# Side-chain swaps in a nanobody against an Alicyclobacillus DUF5348 protein

Target, a DUF5348 domain-containing protein from Alicyclobacillus: MQRAVLRYLKEYDRWVAEVGEEMFSLHCGEGFELHMGRRKVPCRIEMGRTWYVIMEDIPLVLMQNRTYRISIDL

Starting nanobody, numbered sequentially along the chain: QVQLVESGGGSVQAGGSLRLSCAASGSTSSIVTIGWFRQAPGKEREGVAALFKAIDKAYYADSVKGRFTVSLDNAKNTVYLQMNSLKPEDTALYYCAATTGLNVSLLSPKSYAYWGQGTQVTVSA

Predicted structure:
Amino acid sequence: MQRAVLRYLKEYDRWVAEVGEEMFSLHCGEGFELHMGRRKVPCRIEMGRTWYVIMEDIPLVLMQNRTYRISIDL
Amino acid sequence: QVQLVESGGGSVQAGGSLRLSCAASGSTSSIVTIGWFRQAPGKEREGVAALFKAIDKAYYADSVKGRFTVSLDNAKNTVYLQMNSLKPEDTALYYCAATTGLNVSLLSPKSYAYWGQGTQVTVSA
Repeated sequence: MQRAVLRYLKEYDRWVAEVGEEMFSLHCGEGFELHMGRRKVPCRIEMGRTWYVIMEDIPLVLMQNRTYRISIDL
Repeated sequence: QVQLVESGGGSVQAGGSLRLSCAASGSTSSIVTIGWFRQAPGKEREGVAALFKAIDKAYYADSVKGRFTVSLDNAKNTVYLQMNSLKPEDTALYYCAATTGLNVSLLSPKSYAYWGQGTQVTVSA
């Protein structure tokens, strides 16, 4: 698991993970841990009509205009 | 489908400055990242700086941080490398490169598909 910055790229309709000088686009079904203060919450990214995540069994849409701190296995 | 042309190389004394230009043409809207690379004689090509176009964010090799600056002129499809406080060890053939992929090691030549011909920078003591 590596710490990354998760960012939405509107031009490409893709969520990408940034680890230092490396960038990786996420695929449907990929899991990561979302950092919420001191908590790390397991998530899985999915594609329906738009991108959403399953967070603790709840489907929700991340805000596309902000970045998120995550841990991910790349 | 992407063409890159570097310019602005030359000879300068240590401590001097140069500004390199990389003019992009062709399918420029598909470019995700533009990088600057350099190769000295007998050495491998190494990453110097890169620009992630969509968010206008620059990345630098540790050896050039604080001395080199990347910038973009979107209207001209031109990326610049401002090189200040030049040292003899900066002497190299400098290349501009581009990739259209979203999986990129920003300072690795292997991530880049399109390359310019290079412009020589020579820094004398």

All structures and binding effects here were predicted, not measured, and may be mistaken.

## CDR2 and the middle of CDR3

The first design combined I55A, N103P and L106I, and the predicted effect on binding was strongly detrimental. In the starting binder, Ile55 lay against target Arg7, Asn103 hydrogen-bonded to the backbone of target Ser25, and Leu106 touched target Glu21 and Met23. The variant could not be placed reliably on the target. Proline cannot offer asparagine's side-chain hydrogen bond, but any of the swaps could have been responsible. The starting design remained the parent, meaning the best design so far.

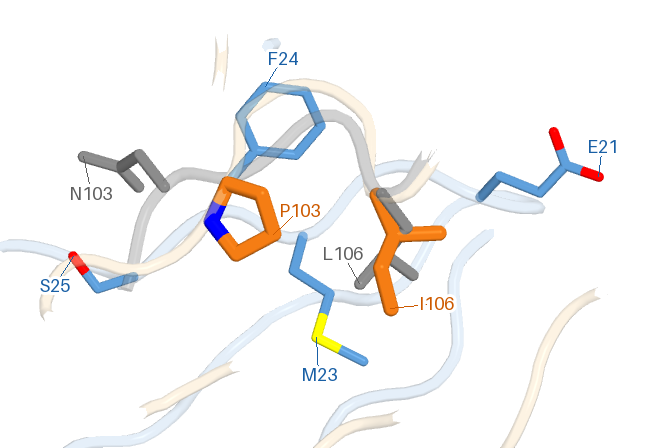
L106I and N103P laid onto the parent's pose near Glu21, Met23, Phe24 and Ser25, with old side chains gray, new ones orange and target residues blue. Here and below, any dashes link polar atoms that lie close in one sampled model; only those that persist from model to model count as bonds in the text.

As a variant of the parent, F52L was predicted to be a stronger binder, and it was carried forward. Phe52 in CDR2 had touched target Leu9 and Met23, whereas leucine touched only Met23. Binder Tyr59 and Leu106 also lost some packing, so the contacts did not explain the gain.

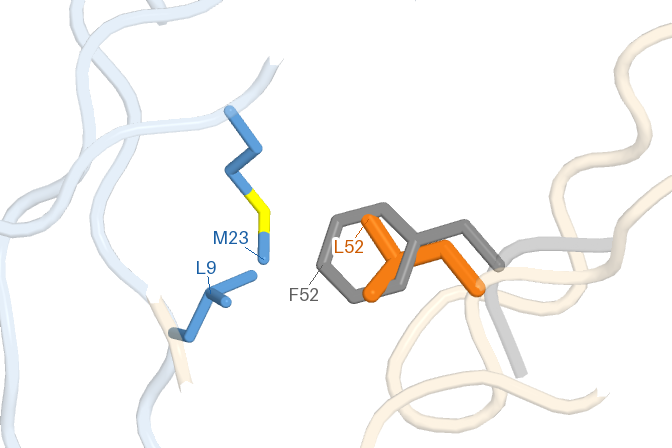
F52L beside target Leu9 and Met23.

Binding-wise, the design with L102Y and L106I was modelled as badly impaired. Binder Leu102 in CDR3 had rested against target Tyr12, Arg14 and Ser25, and tyrosine kept only the first two. Ile106 preserved leucine's packing and backbone hydrogen bond with target Glu21. The larger ring may have fitted poorly at 102, though neither swap was tested alone.

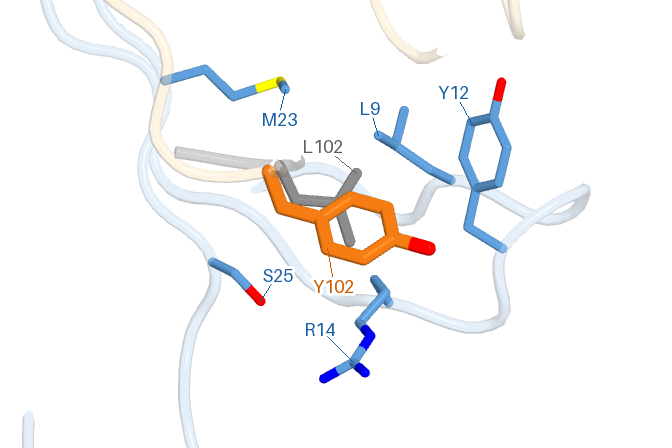
L102Y among target Leu9, Tyr12, Arg14, Met23 and Ser25.

With A54V and N103T on the binder, predicted affinity roughly matched the parent's, and neither swap was kept. Val54 added target Tyr12 to alanine's contact with Glu11. Thr103 retained the hydrogen bond to the target's Ser25 backbone and gained packing on Phe24, but lost asparagine's other bond to Ser25. Binder Leu102 also lost touch with Ser25, so gains and losses may have cancelled.

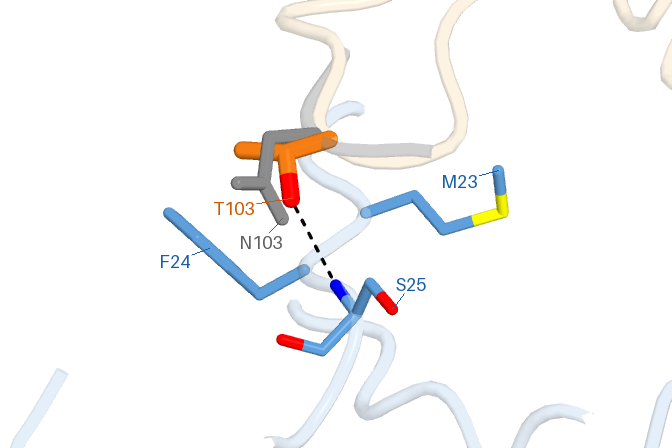
N103T near target Met23, Phe24 and Ser25.

The computed effect of S105Y on binding was sharply unfavorable. Binder Ser105 had sat against target Glu22, and tyrosine kept that contact while also reaching Phe24. The extra contact gave no explanation for the drop, although a bulky ring might have strained this stretch of CDR3, which runs along the target's strand.

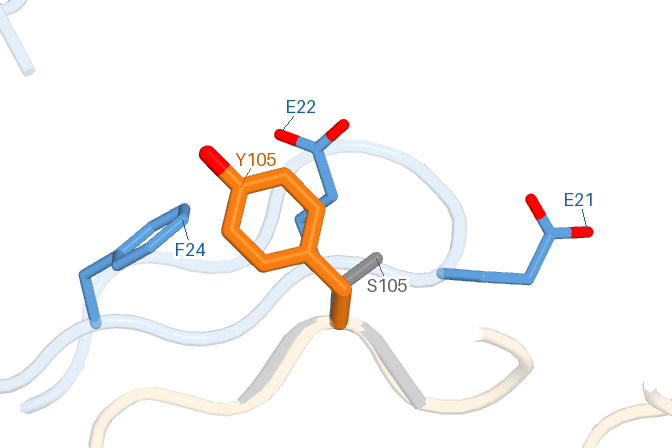
S105Y near target Glu21, Glu22 and Phe24.

## The loops facing Arg7, Tyr12 and Glu21

The design carrying S29A, I55S and Y59L was expected to be a weaker binder than the parent. Ala29 only grazed target Tyr12, where serine had made no lasting contact. Ser55 gave up most of isoleucine's packing on target Arg7. Leu59 still touched target Glu21 but, lacking a hydroxyl, lost tyrosine's hydrogen bond to Glu18. Either loss could have contributed.

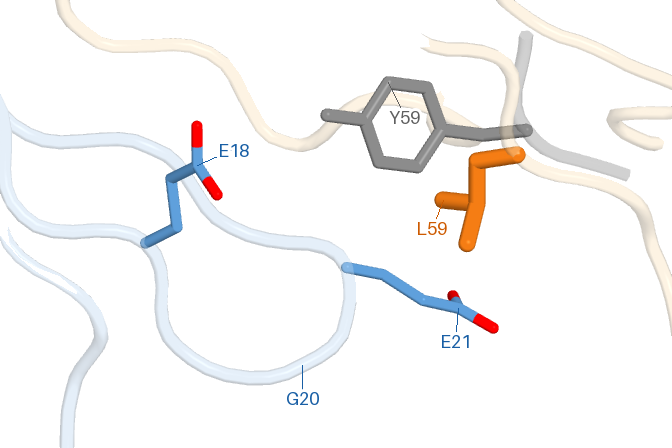
Y59L near target Glu18, Gly20 and Glu21.

Predicted binding was severely impaired in the design with I55V and L102I. Val55 still lay on target Arg7, and Ile102 met target Tyr12, Arg14 and Ser25 as leucine had, so the contacts left the result unexplained. Isoleucine branches closer to the backbone than leucine, and that change of shape might have mattered at 102.

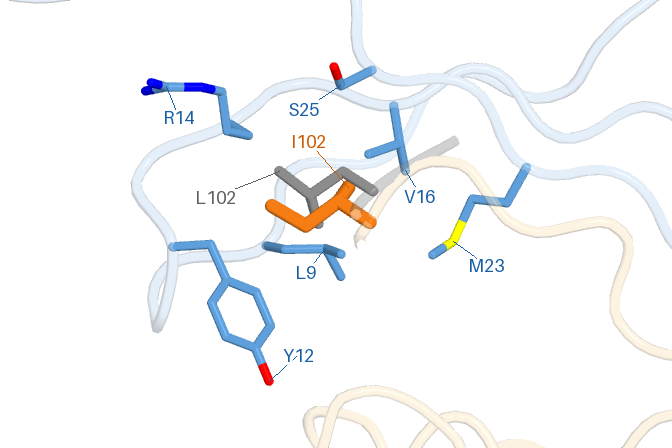
L102I among target Leu9, Tyr12, Arg14, Val16, Met23 and Ser25.

With V32T and L106F, computed affinity increased, and this design became the parent. Thr32 in CDR1 touched target Tyr12 just as valine had. Phe106 kept the backbone hydrogen bond with target Glu21 and extended its packing from that residue to Glu22 and Met23, while binder Val104 also settled against Met23. A broad ring covering the nonpolar parts of these side chains was a plausible source of the gain, but the swaps were not separated.

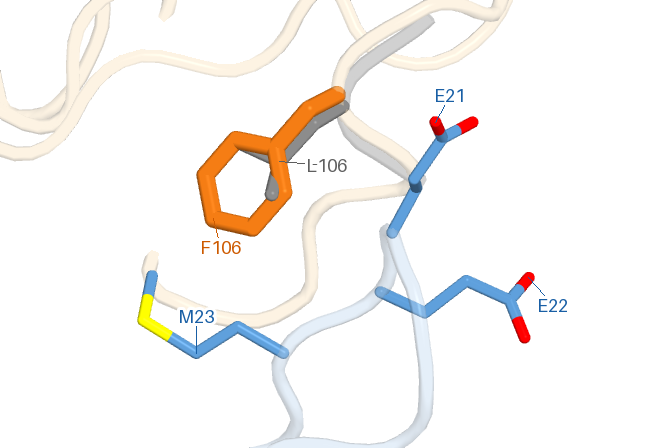
L106F against target Glu21, Glu22 and Met23.

Together, I31V, T32S and L102T had a strongly detrimental predicted effect. Binder positions 31 and 32 kept their backbone hydrogen bond and packing, respectively, with target Tyr12. Thr102 formed hydrogen bonds to target Ser25 but lost leucine's packing on Ser25 and Arg14. Polar bonds, which must compete with water, may have been a poor exchange for that nonpolar cover.

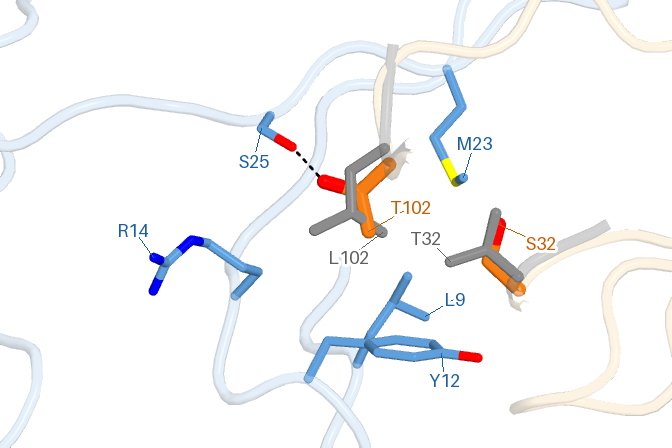
L102T and T32S with target Leu9, Tyr12, Arg14, Met23 and Ser25.

## The target strand from Glu21 to Ser25, and the CDR2 contacts

The variant with V104M, S105R and F106Y was modelled as a much weaker binder. Met104 kept valine's packing and backbone hydrogen bond with target Met23, and Arg105 added a salt bridge to target Glu22. Tyr106 gained a hydrogen bond to target Glu18 but lost phenylalanine's contact with Glu22. The new polar pairings did not rescue the design, perhaps because three enlarged neighbors were hard to accommodate.

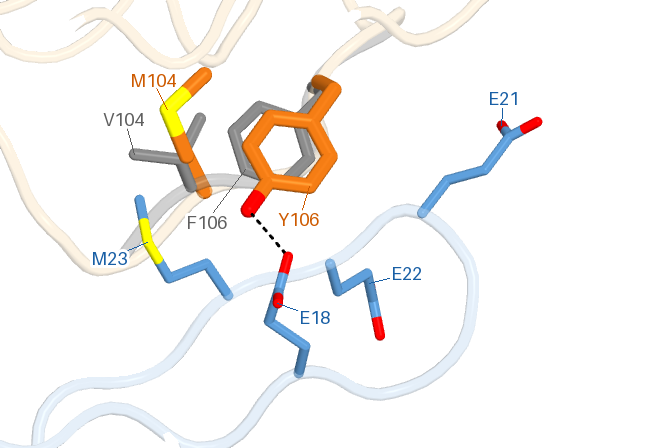
F106Y and V104M near target Glu18, Glu21, Glu22 and Met23.

The design combining A54T, I55L and N103T showed improved predicted binding, and all three swaps passed into the new parent. Where Ala54 had touched only target Tyr12, threonine also packed against Leu9 and Glu11 and hydrogen-bonded to Glu11. Leu55 reached target Leu9 as well as Arg7. Thr103 kept the bond to the target's Ser25 backbone and added Phe24.

Elsewhere, binder Leu102 traded packing on Ser25 for a backbone hydrogen bond, Ile31 lost its bond to Tyr12, and Val104 lost its packing on Met23. Because N103T had earlier been neutral alongside A54V, the CDR2 swaps seemed the likelier contributors, though this was not isolated.

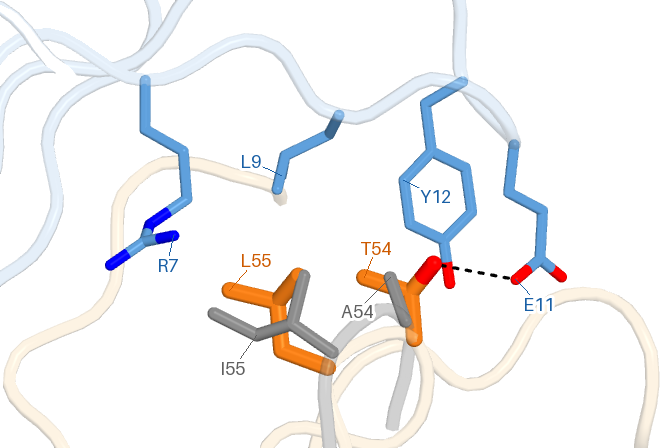
A54T and I55L with target Arg7, Leu9, Glu11 and Tyr12.

With I31A, L55I and T103V, expected affinity fell far below the parent's, and no dependable binding arrangement emerged. Binder Ile31 had only brushed target Tyr12, while Leu55 had covered Arg7 and Leu9. Valine resembles threonine in shape but lacks the hydroxyl to bond with the target's Ser25 backbone, making position 103 one reasonable suspect.

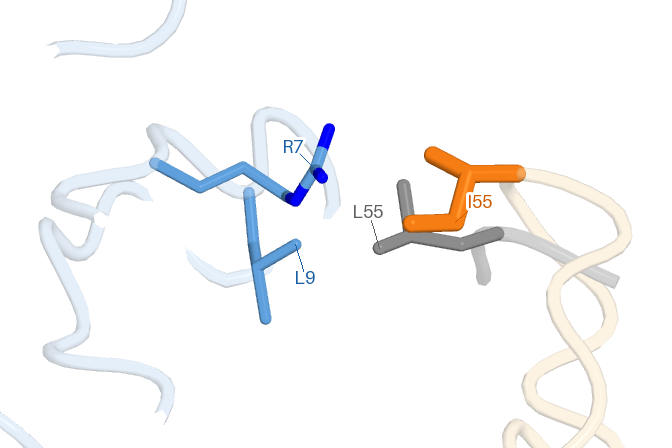
L55I beside target Arg7 and Leu9.

The predicted effect of K57R with S105G was heavily unfavorable, and the binder's position again became uncertain. Lys57 had formed a salt bridge with target Glu18 while sitting near the like charge of Arg7. Arginine could have worsened that repulsion, or glycine could have loosened CDR3 and given up serine's contact with target Glu22.

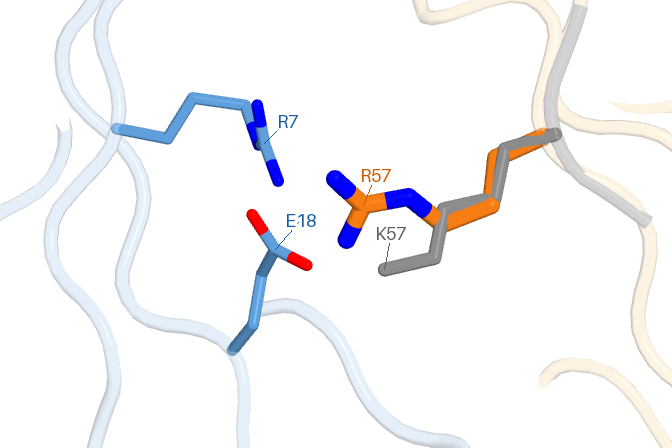
K57R laid onto the parent's pose near target Arg7 and Glu18.

## Around Leu9, Arg14 and Met23

The design with L102I and F106Y was computed to be a far weaker binder and gave no trustworthy model of the complex. In the parent, Leu102 had packed on target Tyr12 and Arg14, and Phe106 on Glu21, Glu22 and Met23. Both swaps had appeared in earlier poor designs, but always with others, so the blame could not be divided.

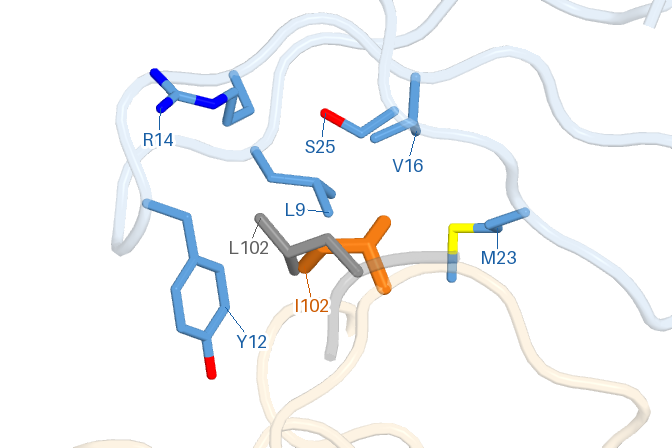
L102I with target Leu9, Tyr12, Arg14, Val16, Met23 and Ser25.

Predicted binding was essentially unchanged by the reversion L52F, and the parent kept its leucine. Phenylalanine touched target Leu9 as well as Met23, while binder Thr54 lost its own contact with Leu9. The earlier advantage of leucine therefore appeared to depend on the surrounding residues.

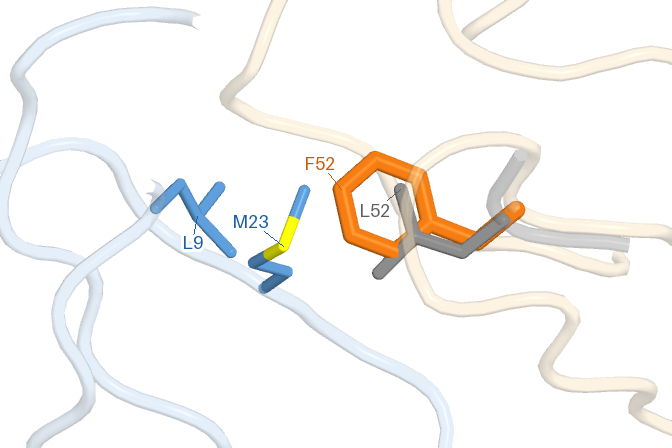
L52F beside target Leu9 and Met23.

With L55F and Y59R, modelled affinity dropped steeply. Phe55 made no sustained contact with the target, abandoning Arg7 and Leu9. Arg59 kept tyrosine's packing on target Glu21 and formed a salt bridge with Glu18, but binder Lys57 lost its own bridge to Glu18. Thr54 also lost its Leu9 contact and Glu11 hydrogen bond. The new charge pair seemed merely to replace an existing one as CDR2 lost other contacts.

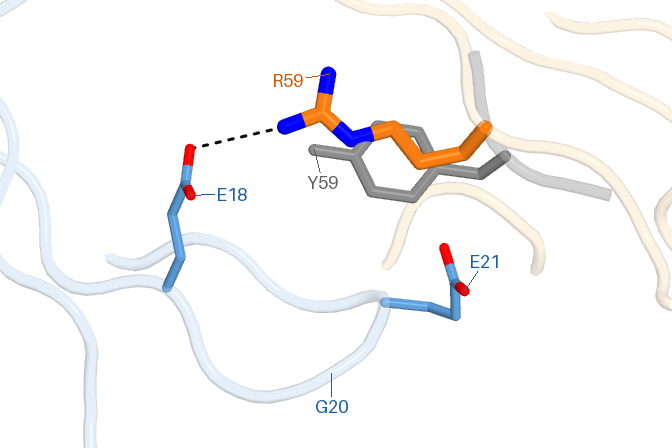
Y59R near target Glu18, Gly20 and Glu21.

L102D alone had a strongly detrimental predicted effect, leaving no convincing placement on the target. Although target Arg14 offered an opposite charge, leucine had served there as a nonpolar packing partner for Arg14 and Tyr12. A short, charged aspartate probably could not fill that role. Together with the tyrosine, isoleucine and threonine variants, this suggested that both shape and hydrophobicity mattered.

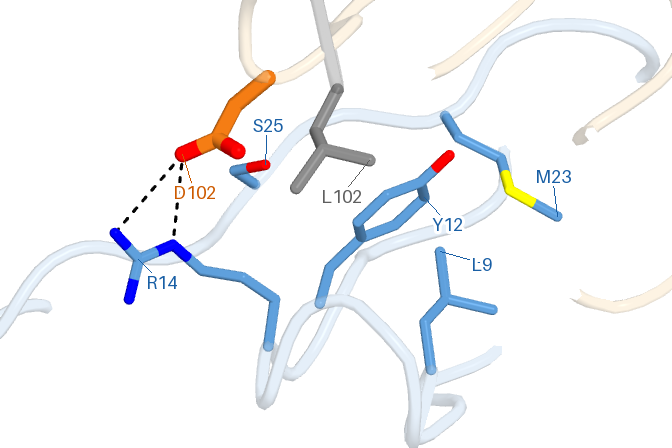
L102D among target Leu9, Tyr12, Arg14, Met23 and Ser25.

## What the target wants

The best design carried V32T, F52L, A54T, I55L, N103T and L106F. It was predicted to bind far better than the starting nanobody, with a confidently modelled interface.

Final nanobody: QVQLVESGGGSVQAGGSLRLSCAASGSTSSITTIGWFRQAPGKEREGVAALLKTLDKAYYADSVKGRFTVSLDNAKNTVYLQMNSLKPEDTALYYCAATTGLTVSFLSPKSYAYWGQGTQVTVSA

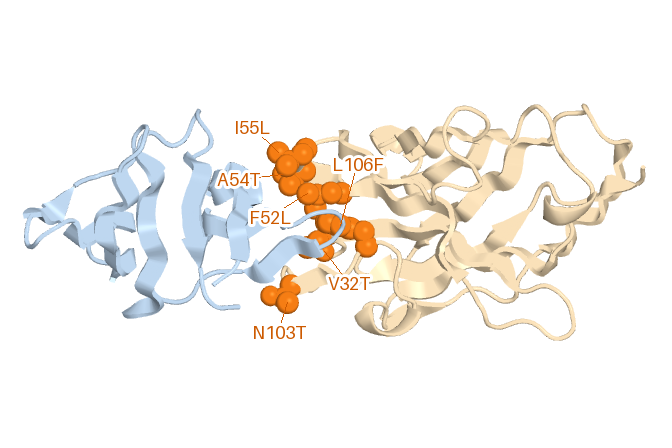
The final complex, with the target pale blue, the binder pale orange and the side chains that differ from the start as orange spheres.

The predictions favored a CDR3 that followed the target's strand, with backbone hydrogen bonds from binder positions 102, 104 and 106 to Ser25, Met23 and Glu21. They favored leucine at 102 against target Tyr12 and Arg14, a small hydrogen-bonding residue at 103, serine at 105, and phenylalanine at 106 across Glu21 to Met23.

In CDR2, they favored threonine at 54 for target Glu11, leucine at 55 for Arg7 and Leu9, lysine at 57 for Glu18, and tyrosine at 59 beside Glu21. Position 52 accepted leucine or phenylalanine against Met23, and Thr32 in CDR1 maintained contact with Tyr12. Many of these preferences rested on combined swaps.

The clearest things to avoid were aspartate at 102 and tyrosine at 105, each predicted to be very harmful on its own. Every other replacement at those positions also came in a much poorer design, as did proline or valine at 103, isoleucine or tyrosine at 106, and each added arginine. Overall, the predictions favored well-fitted packing and preserved hydrogen bonds over extra salt bridges to the target's glutamates.